The surface that the binder covers on H-NS, a nucleoid-structuring protein from Pseudomonadota, consists of one face of a long helix, the strand that follows it, and nearby loops. Hydrophobic side chains line the helix and strand, with charged ones around them.

Target sequence: MTDFNNLSETEIQALIDNAEKALKEKQSSKRKEVIAKIKELAASIGVAVELVEGDKKVERKTGKVAAKYRNPADASQTWTGRGLAPKWMQDLLAAGRNKSEFEIK

The starting design is an 85-residue minibinder: SRLVEEVDYEIEEDEDGLLSISIEVNVYVENEDGEVLLYVYIRLRPDEKPRLTRKKVFEIIDRLVDLGTELIKVRAEEKENEENQ

Predicted starting complex, target first:
């Protein structure tokens, strides 16, 4: 067991710095592990992944599309018209309705 | 501060009737004034037209949200420790 009372202020500060560095390295390893899982998920289905991390709001230029359709029964449910239709729209289409009936004007 | 999760996805049917996907997940932390303090953006795009069932697509969305949420929490912990040093 290290006897801290025999260490100079400089030696104590060095121990603190080393402990902080080790903590930062462990947290960085945890972050890298999660990133690897995201990349593995993308690879498992054969798609490219784009991952951006930051500490400021990023401009929305990356293909985000405004909603084009709204559920008449629940105004909070919307759909961009791209990709898989949400369940509420699938049900309406199965009932023989056309999606053009639900367009947001 | 609070955690916000937003998910958008697009699934397109190609000429052969096969499904391809694009999934966007945004996870961020806001302060009380609505300013973004931490931000994670993840997008999966079908550059190579994957062949997926509807069930698989929703499984991927759920998993991606979980991972994005885990990542922002790790980032938040890193930021707190840096500010306490």
């Amino acid at each position: 067991m290290t006897d801290f009372n025999n260490l100079s202020e400089t030696e104590i500060q060095a121990l603190i710095d080393n402990a902080e560095k080790a903590l930062k390295e462990k947290q960085s390893s945890k972050r890298k592990e999660v990133i690897a899982k995201i990349k593995e998920l993308a690879a498992s289905i054969g798609v490219a992944v784009e991952l951006v991390e930051g500490d400021k709001k990023v401009e929305r230029k990356t293909g985000k599309v405004a909603a084009k359709y709204r559920n008449p029964a629940d105004a909070s449910q919307t759909w961009t018209g791209r990709g898989l239709a949400p369940k509420w729209m699938q049900d309406l289409l199965a009932a023989g309705r056309n999606k053009s009936e639900f367009e947001i004007k | 501060s609070r955690l916000v999760e937003e998910v958008d996805y697009e699934i397109e049917e190609d000429e052969d009737g096969l499904l391809s996907i694009s999934i966007e997940v945004n996870v961020y932390v806001e302060n009380e004034d609505g300013e973004v303090l931490l931000y994670v953006y993840i997008r999966l795009r079908p550059d190579e037209k994957p062949r997926l069932t509807r069930k698989k697509v929703f499984e991927i969305i759920d998993r991606l949200v979980d991972l994005g949420t885990e990542l922002i929490k790790v980032r938040a912990e890193e930021k707190e420790n840096e500010e306490n040093q």

All structures and effects described here come from computation, and none has been measured in an experiment.

At the start, the binder's third strand pairs with the backbone of target Ala48, Glu50, Val52 and Gly54. The binder's helix lays Ile60, Leu64, Leu67, Leu71 and Val74 along the target's helix. Each step makes two swaps in the baseline, the best binder so far.

Step 1 is p.Ile11Asn + p.Ile60Tyr, and the predicted binding verdict is steady. Binder position 11 mostly lets go of target Gly83 and Leu84. On the binder's helix, Tyr60 keeps the contacts with target Leu41 and Ile45 and adds a hydrogen bond to Ser44. A loss and a gain may cancel, or neither may matter much. The baseline stays.

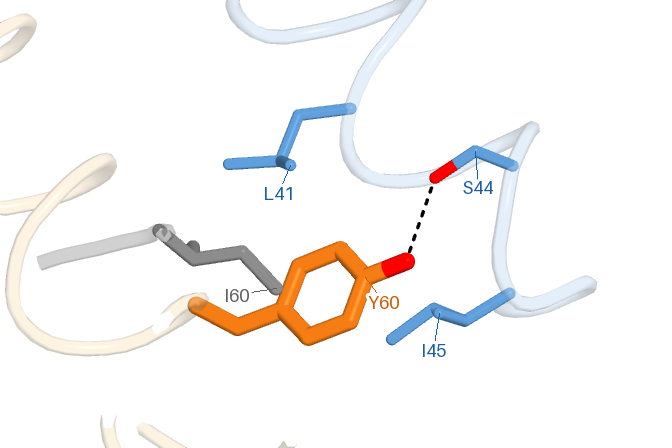
The p.Ile60Tyr swap, with the old side chain in gray, the new in orange, and target Leu41, Ser44 and Ile45 in blue. Dashes in these pictures mark polar contacts in a single prediction; a bond that most other predictions lack is treated as absent in the text.

In step 2, predicted binding after p.Arg54Lys + p.Val74Ala is worse than the baseline's. Both sites lie on the binder's helix. Lys54 loses the arginine's contact with target Leu84, and Ala74 reaches target Arg31 but no longer Lys30. Shorter side chains plausibly cover too little surface, and both are dropped.

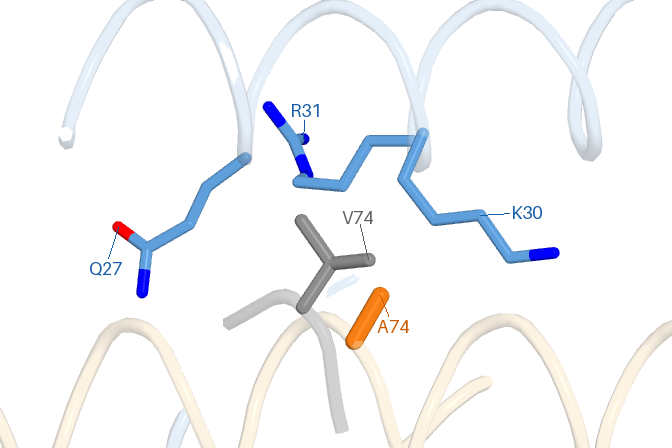
The p.Val74Ala swap beside target Gln27, Lys30 and Arg31.

As far as binding the target goes, step 3, p.Val36Tyr + p.Lys79Asn, is predicted to be detrimental. Binder Val36, in a loop, and Lys79, on the helix, only graze the target around Asp55, and their replacements touch it even less. The binder shifts, and its Glu10 loses a salt bridge to target Arg82. The local contacts do not explain the shift.

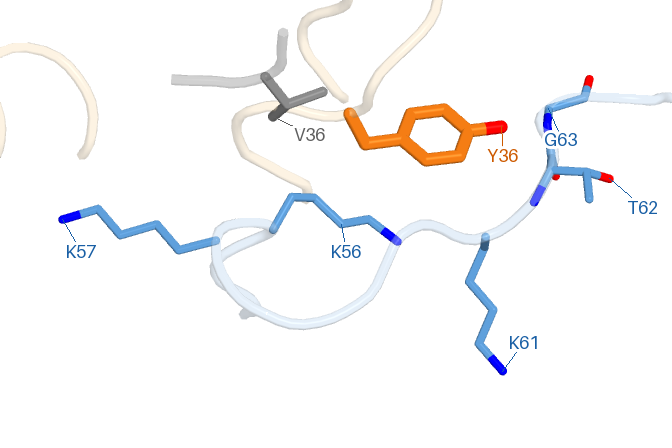
The p.Val36Tyr swap with target Lys56, Lys57, Lys61 and Thr62.

Step 4 brings p.Arg43Glu + p.Lys56Leu, and computed binding worsens. On the pairing strand, binder Arg43 forms a salt bridge with target Glu50 and rests against Thr62. Glutamate keeps the backbone hydrogen bond but sets acid beside acid, a likely cost. Binder position 56 loses only a faint contact with target Ile45.

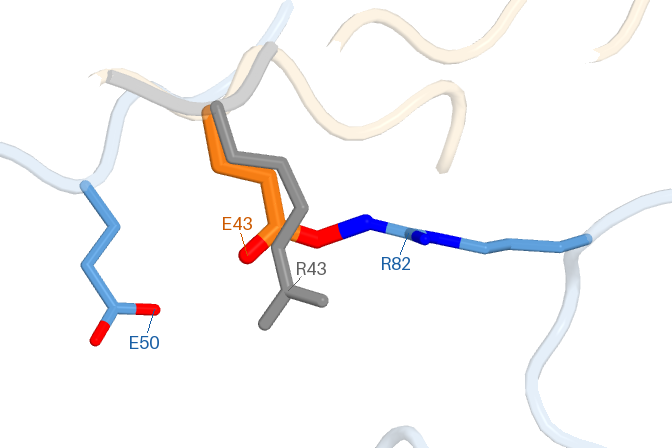
The p.Arg43Glu swap near target Glu50 and Arg82, with the old binder laid onto the new pose.

After p.Leu37Asn + p.Leu71Lys in step 5, predicted binding is far worse than the baseline's. No reliable complex emerges, so only the old contacts can guide us. Binder Leu37 is peripheral, whereas Leu71 nestles among target Arg31, Val34, Ile35, Leu51 and Glu53. Burying a charge in that largely hydrophobic pocket is the more likely cause.

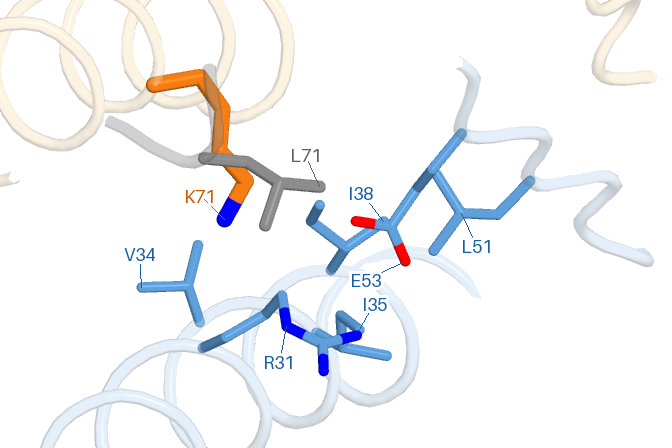
The p.Leu71Lys variant laid onto the earlier pose, among target Arg31, Val34, Ile35, Ile38, Leu51 and Glu53.

For binding, step 6, p.Ser20Arg + p.Leu38Asn, is modelled as neutral. Binder position 20 has no lasting target contact before or after, and position 38 just brushes target Gly54 and Asp55. Elsewhere, binder Arg75 gains contacts, including a salt bridge to target Asp55, while binder Ile42 leaves target Leu51. Neither swap is kept.

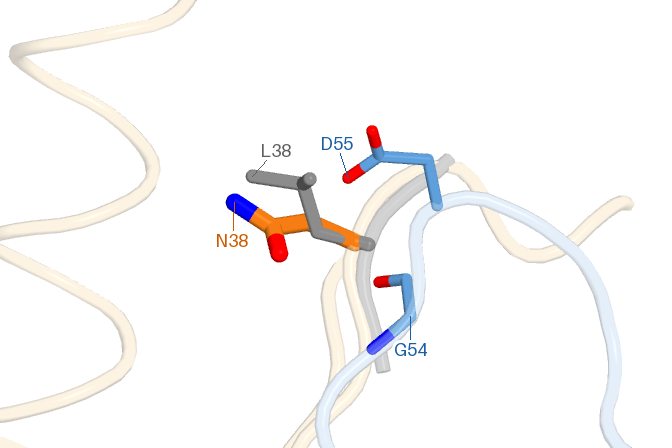
The p.Leu38Asn swap by target Gly54 and Asp55, with the old binder laid onto the new pose.

Step 7 tries p.Phe58Trp + p.Ile60Tyr, and predicted binding worsens. Binder Phe58 rests on target Leu84, but the larger tryptophan lies against Pro86 and Lys87 instead, and binder Glu10 loses its bridge to target Arg82. Binder Tyr60 still covers target Leu41 and Ile45. Because it was tolerated in step 1, suspicion leans toward the tryptophan.

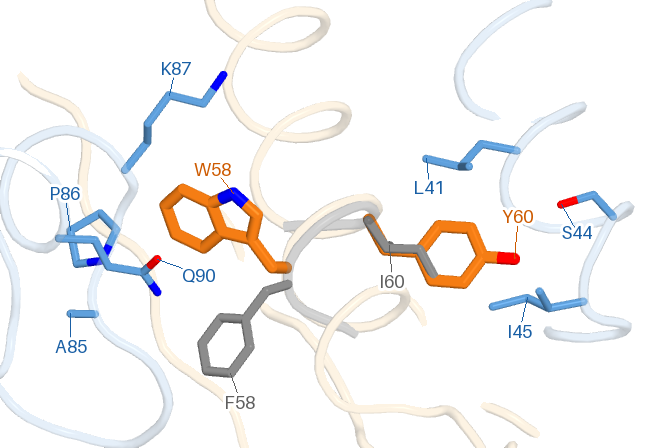
The p.Phe58Trp + p.Ile60Tyr swaps with target Leu41, Ile45, Pro86 and Lys87, the old binder laid onto the new pose.

In step 8, computed binding after p.Ser22Glu + p.Asn26Asp is better than the baseline's. Neither original residue, both on the binder's second strand, holds the target. Now Asp26 forms a salt bridge with target Arg60, and Glu22 lightly meets target Thr62. Acids appear to suit this basic loop, enough to outweigh lost contacts with target Gln27, Val47 and Leu51. Both swaps enter the baseline.

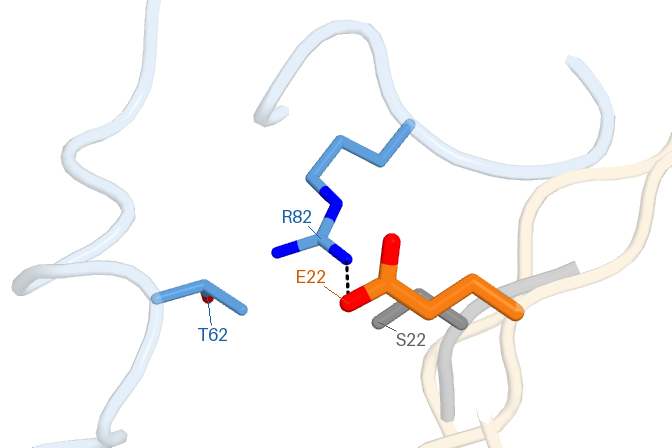
The p.Ser22Glu swap with target Thr62 and Arg82.

Step 9, p.Ile42Val + p.Val74Met, is expected to be detrimental to binding. Binder strand position 42 still meets target Ile38, while Met74 retains target Lys30 and Arg31 and adds Val34. These contacts do not account for the decline, and they show that touching more residues need not help.

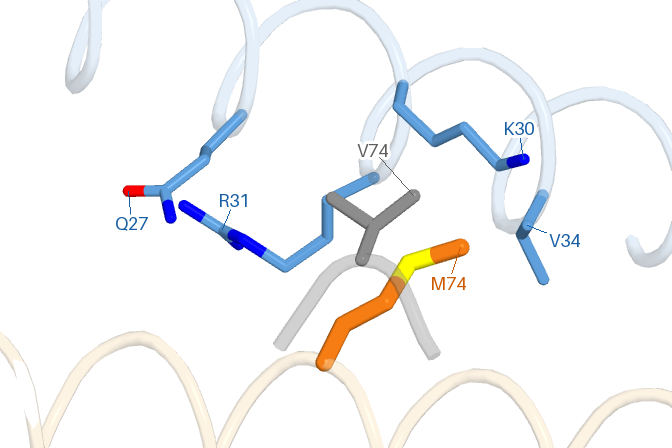
The p.Val74Met swap against target Gln27, Lys30, Arg31 and Val34.

For p.Asp8Pro + p.Arg43Glu in step 10, the predicted binding verdict is much worsened, with no dependable placement of the binder. In the baseline, binder Asp8 and Arg43 form salt bridges with target Arg60 and Glu50, respectively. Neither replacement can do so. Proline also lacks a backbone amide hydrogen and may disrupt the binder's first strand, which could explain a steeper fall than in step 4.

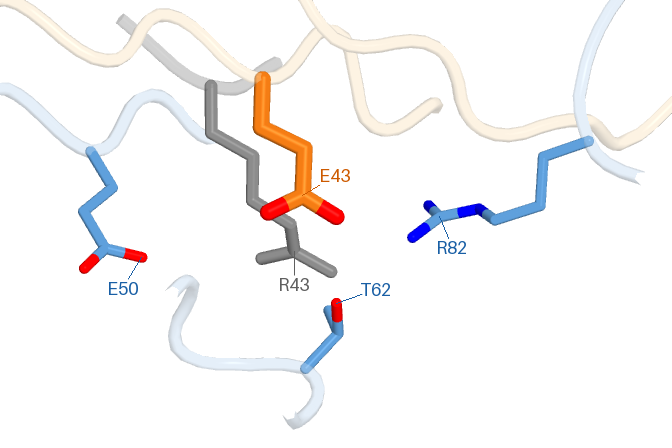
The p.Arg43Glu variant laid onto the earlier pose, near target Glu50, Thr62 and Arg82.

With p.Asp47Leu + p.Leu64Tyr in step 11, modelled binding is on par with the baseline's. Binder Leu47 settles against target Gly46, Val47 and Ala48, a stretch the aspartate hardly reached. Binder Tyr64 keeps the contact with target Leu41 and hydrogen bonds to the backbone of Ile38 and Ala42. Packing lost at binder Tyr41, Ile60 and Glu78 may offset these gains, and the baseline stands.

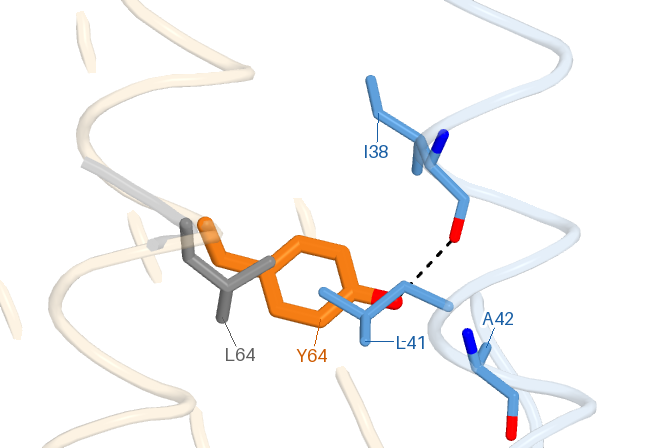
The p.Leu64Tyr swap beside target Ile38, Leu41 and Ala42.

As for step 12, p.Tyr39Arg + p.Ile60Leu is detrimental to predicted binding. Binder Arg39 preserves the strand pairing with target Gly54, but loses the tyrosine's contact with Val58 and brings positive charge beside target Lys56 and Lys57. Repulsion is a reasonable guess, although binder Leu60, still on target Leu41 and Ile45, could also fit less well.

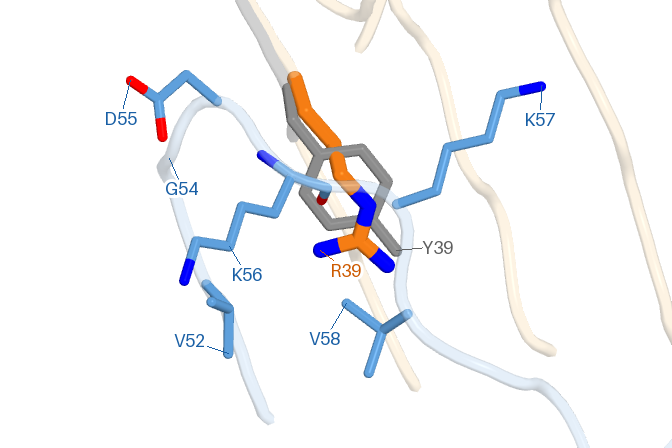
The p.Tyr39Arg swap along target Gly54 to Val58, with the old binder laid onto the new pose.

Step 13 makes p.Glu24Gln + p.Val40Arg, and computed binding worsens. Binder Arg40 gains a salt bridge to target Glu53, where valine had little contact with the strand. Binder Gln24 still lies against target Arg60 but offers it no opposite charge. That may matter, as may the contacts lost elsewhere with target Arg31, Lys57 and Arg82.

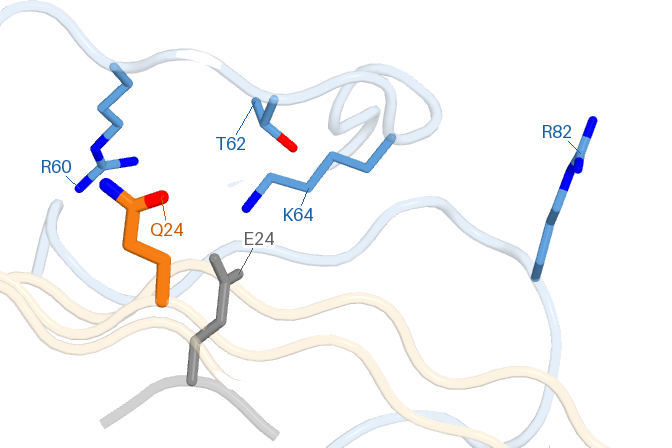
The p.Glu24Gln swap with target Arg60, Thr62, Lys64 and Arg82.

After p.Glu24Leu + p.Leu64Lys in step 14, predicted binding is far below the baseline's, and the complex cannot be placed with confidence. The binder loses an acid next to target Arg60 and gains a charge where its Leu64 met target Leu41. Both changes look chemically mismatched, and their shares cannot be separated.

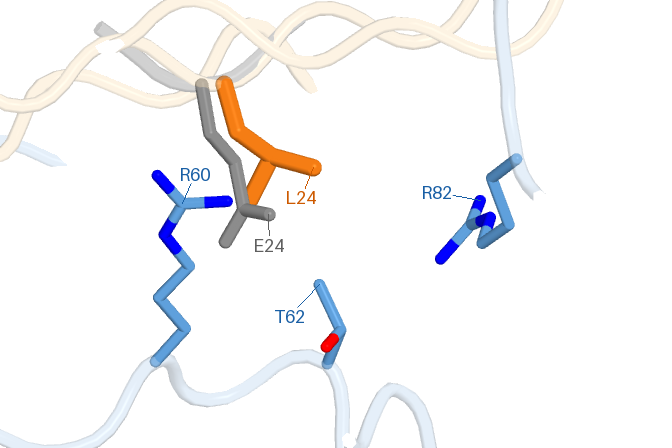
The p.Glu24Leu swap with target Arg60, Thr62 and Arg82.

In step 15, p.Asp26Glu + p.Ile60Phe is computed to be detrimental to binding. The longer binder Glu26 bridges to target Lys64 as well as Arg60, and binder Phe60 adds target Ala42 to its contacts. However, binder Asp8 and Glu24 lose target Arg60, and binder Tyr28 loses target Lys57. The new contacts may come at the expense of the network around the basic loop.

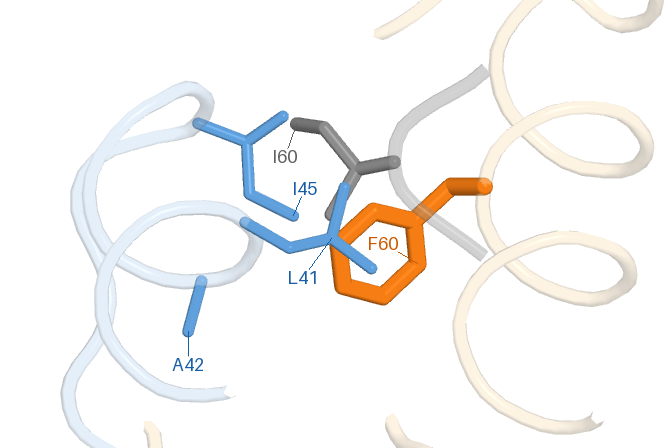
The p.Ile60Phe swap against target Leu41, Ala42 and Ile45.

Step 16 is p.Tyr39Ser + p.Glu78Met, and the predicted binding verdict is improved. Binder Ser39 keeps the strand pairing and exchanges aromatic packing for hydrogen bonds to the backbone of target Gly54 and Lys56. Binder Met78 stays on target Gln27 and lies along Arg31 in place of a salt bridge. Binder Arg75 also gains contacts with target Glu53 and Gly54. Either the small hydroxyl or the flexible nonpolar chain could be responsible, and both are carried forward.

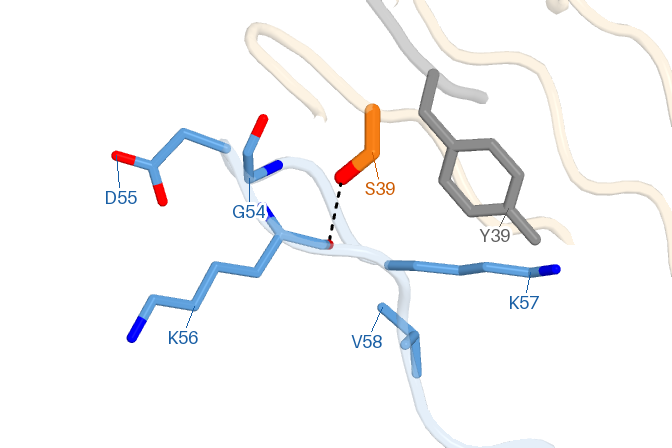
The p.Tyr39Ser swap along target Gly54 to Val58.

In step 17, modelled binding after p.Glu22His + p.Val74Asp is far worse than the baseline's. Binder His22 loses a light touch on target Thr62. Binder Asp74 gains a salt bridge to target Lys30, yet both it and binder Met78 come away from target Arg31. Nonpolar cover here seems worth more than a charge pair, though removing the acid at binder position 22 may also cost.

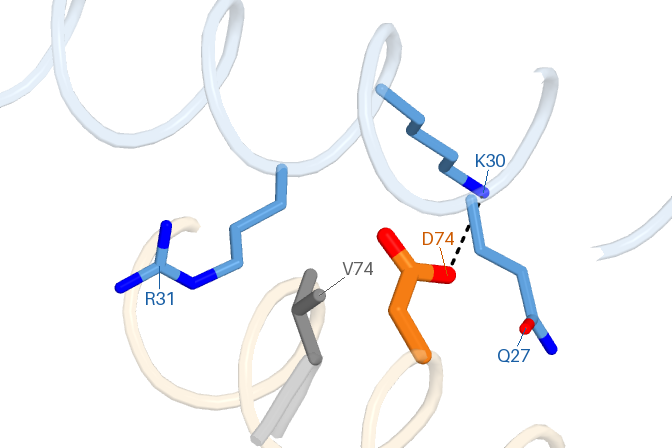
The p.Val74Asp swap beside target Gln27, Lys30 and Arg31.

As far as binding goes, step 18, p.Pro46Ser + p.Pro50Leu, is predicted to be beneficial. Both binder loop positions only skim the target around Val47, before and after. The gains lie elsewhere: binder Ile21 meets target Val47, and binder Glu24 meets target Lys61. Removing the prolines may let the loop relax, though direct contacts cannot establish this. Both swaps join the baseline.

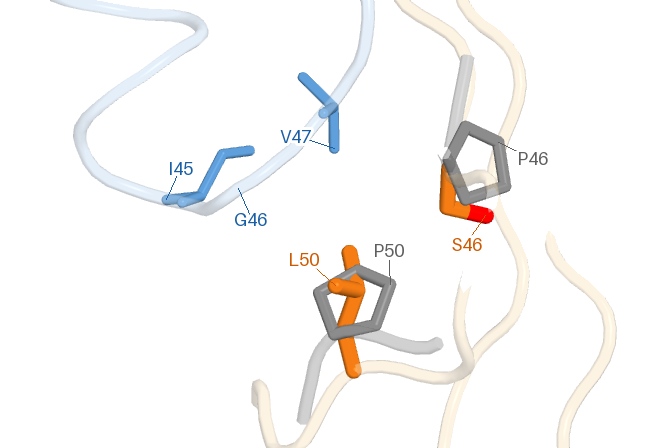
The p.Pro46Ser + p.Pro50Leu swaps near target Ile45, Gly46 and Val47, with the old binder laid onto the new pose.

Step 19 makes p.Gly68Ala + p.Arg75Leu, and predicted binding holds steady. Binder position 68 has no stable target contact either way. Binder Leu75 gives up a salt bridge to target Glu53 and a hydrogen bond to Gly54, but lies against Arg31 and Glu53. Packing may compensate for the lost polar bonds. Neither swap is adopted.

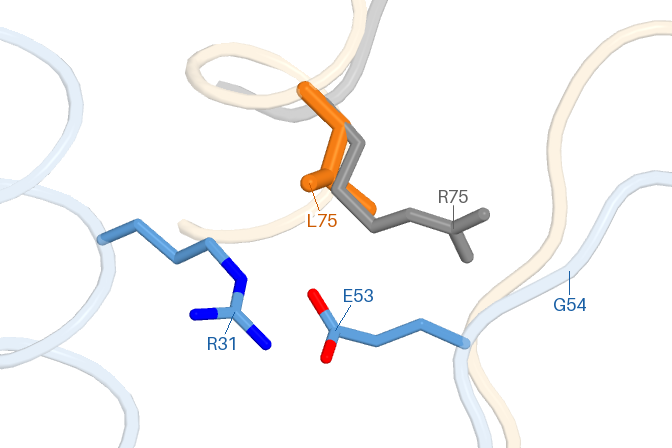
The p.Arg75Leu swap with target Arg31, Glu53 and Gly54.

The best design overall carries p.Ser22Glu + p.Asn26Asp + p.Tyr39Ser + p.Pro46Ser + p.Pro50Leu + p.Glu78Met. It is predicted to bind far better than the starting design, and its interface is modelled with confidence.

Final sequence: SRLVEEVDYEIEEDEDGLLSIEIEVDVYVENEDGEVLLSVYIRLRSDEKLRLTRKKVFEIIDRLVDLGTELIKVRAEMKENEENQ

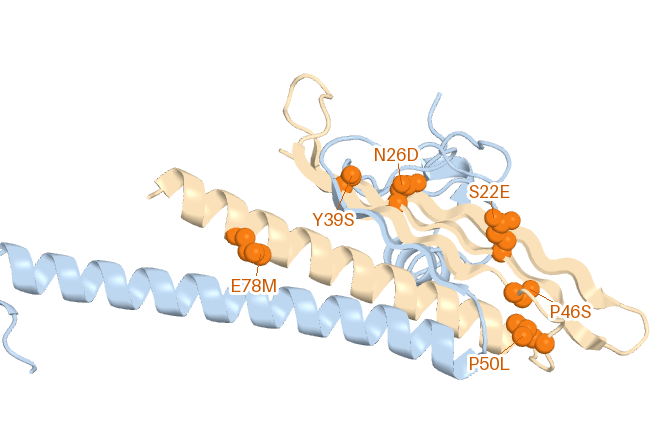
The whole final complex, with the target pale blue, the binder pale orange, and side chains that differ from the start as orange spheres.

What does this target want? Since the swaps come in pairs, lessons about single positions remain inferences. Against the target's helix, the predictions favor a nonpolar binder face of Ile60, Leu64, Leu67, Leu71, Val74 and Met78. Extra bulk at binder positions 60 and 64 brings no evident gain, and every pair that replaces Val74 fares worse.

Along the target's strand, they favor backbone pairing through binder positions 39, 41, 43 and 45, with a small hydrogen-bonding serine at 39, arginine at 43 opposite target Glu50, and no prolines in the binder loop that follows. Facing the target's basic loop around Arg60, they favor the binder acids Glu22, Glu24 and Asp26.

The changes to avoid in the binder, by these predictions, are lysine at 64 or 71, aspartate at 74, proline in the first strand, loss of the acids facing the basic loop, and like charges set against target Glu50 or Lys56 and Lys57.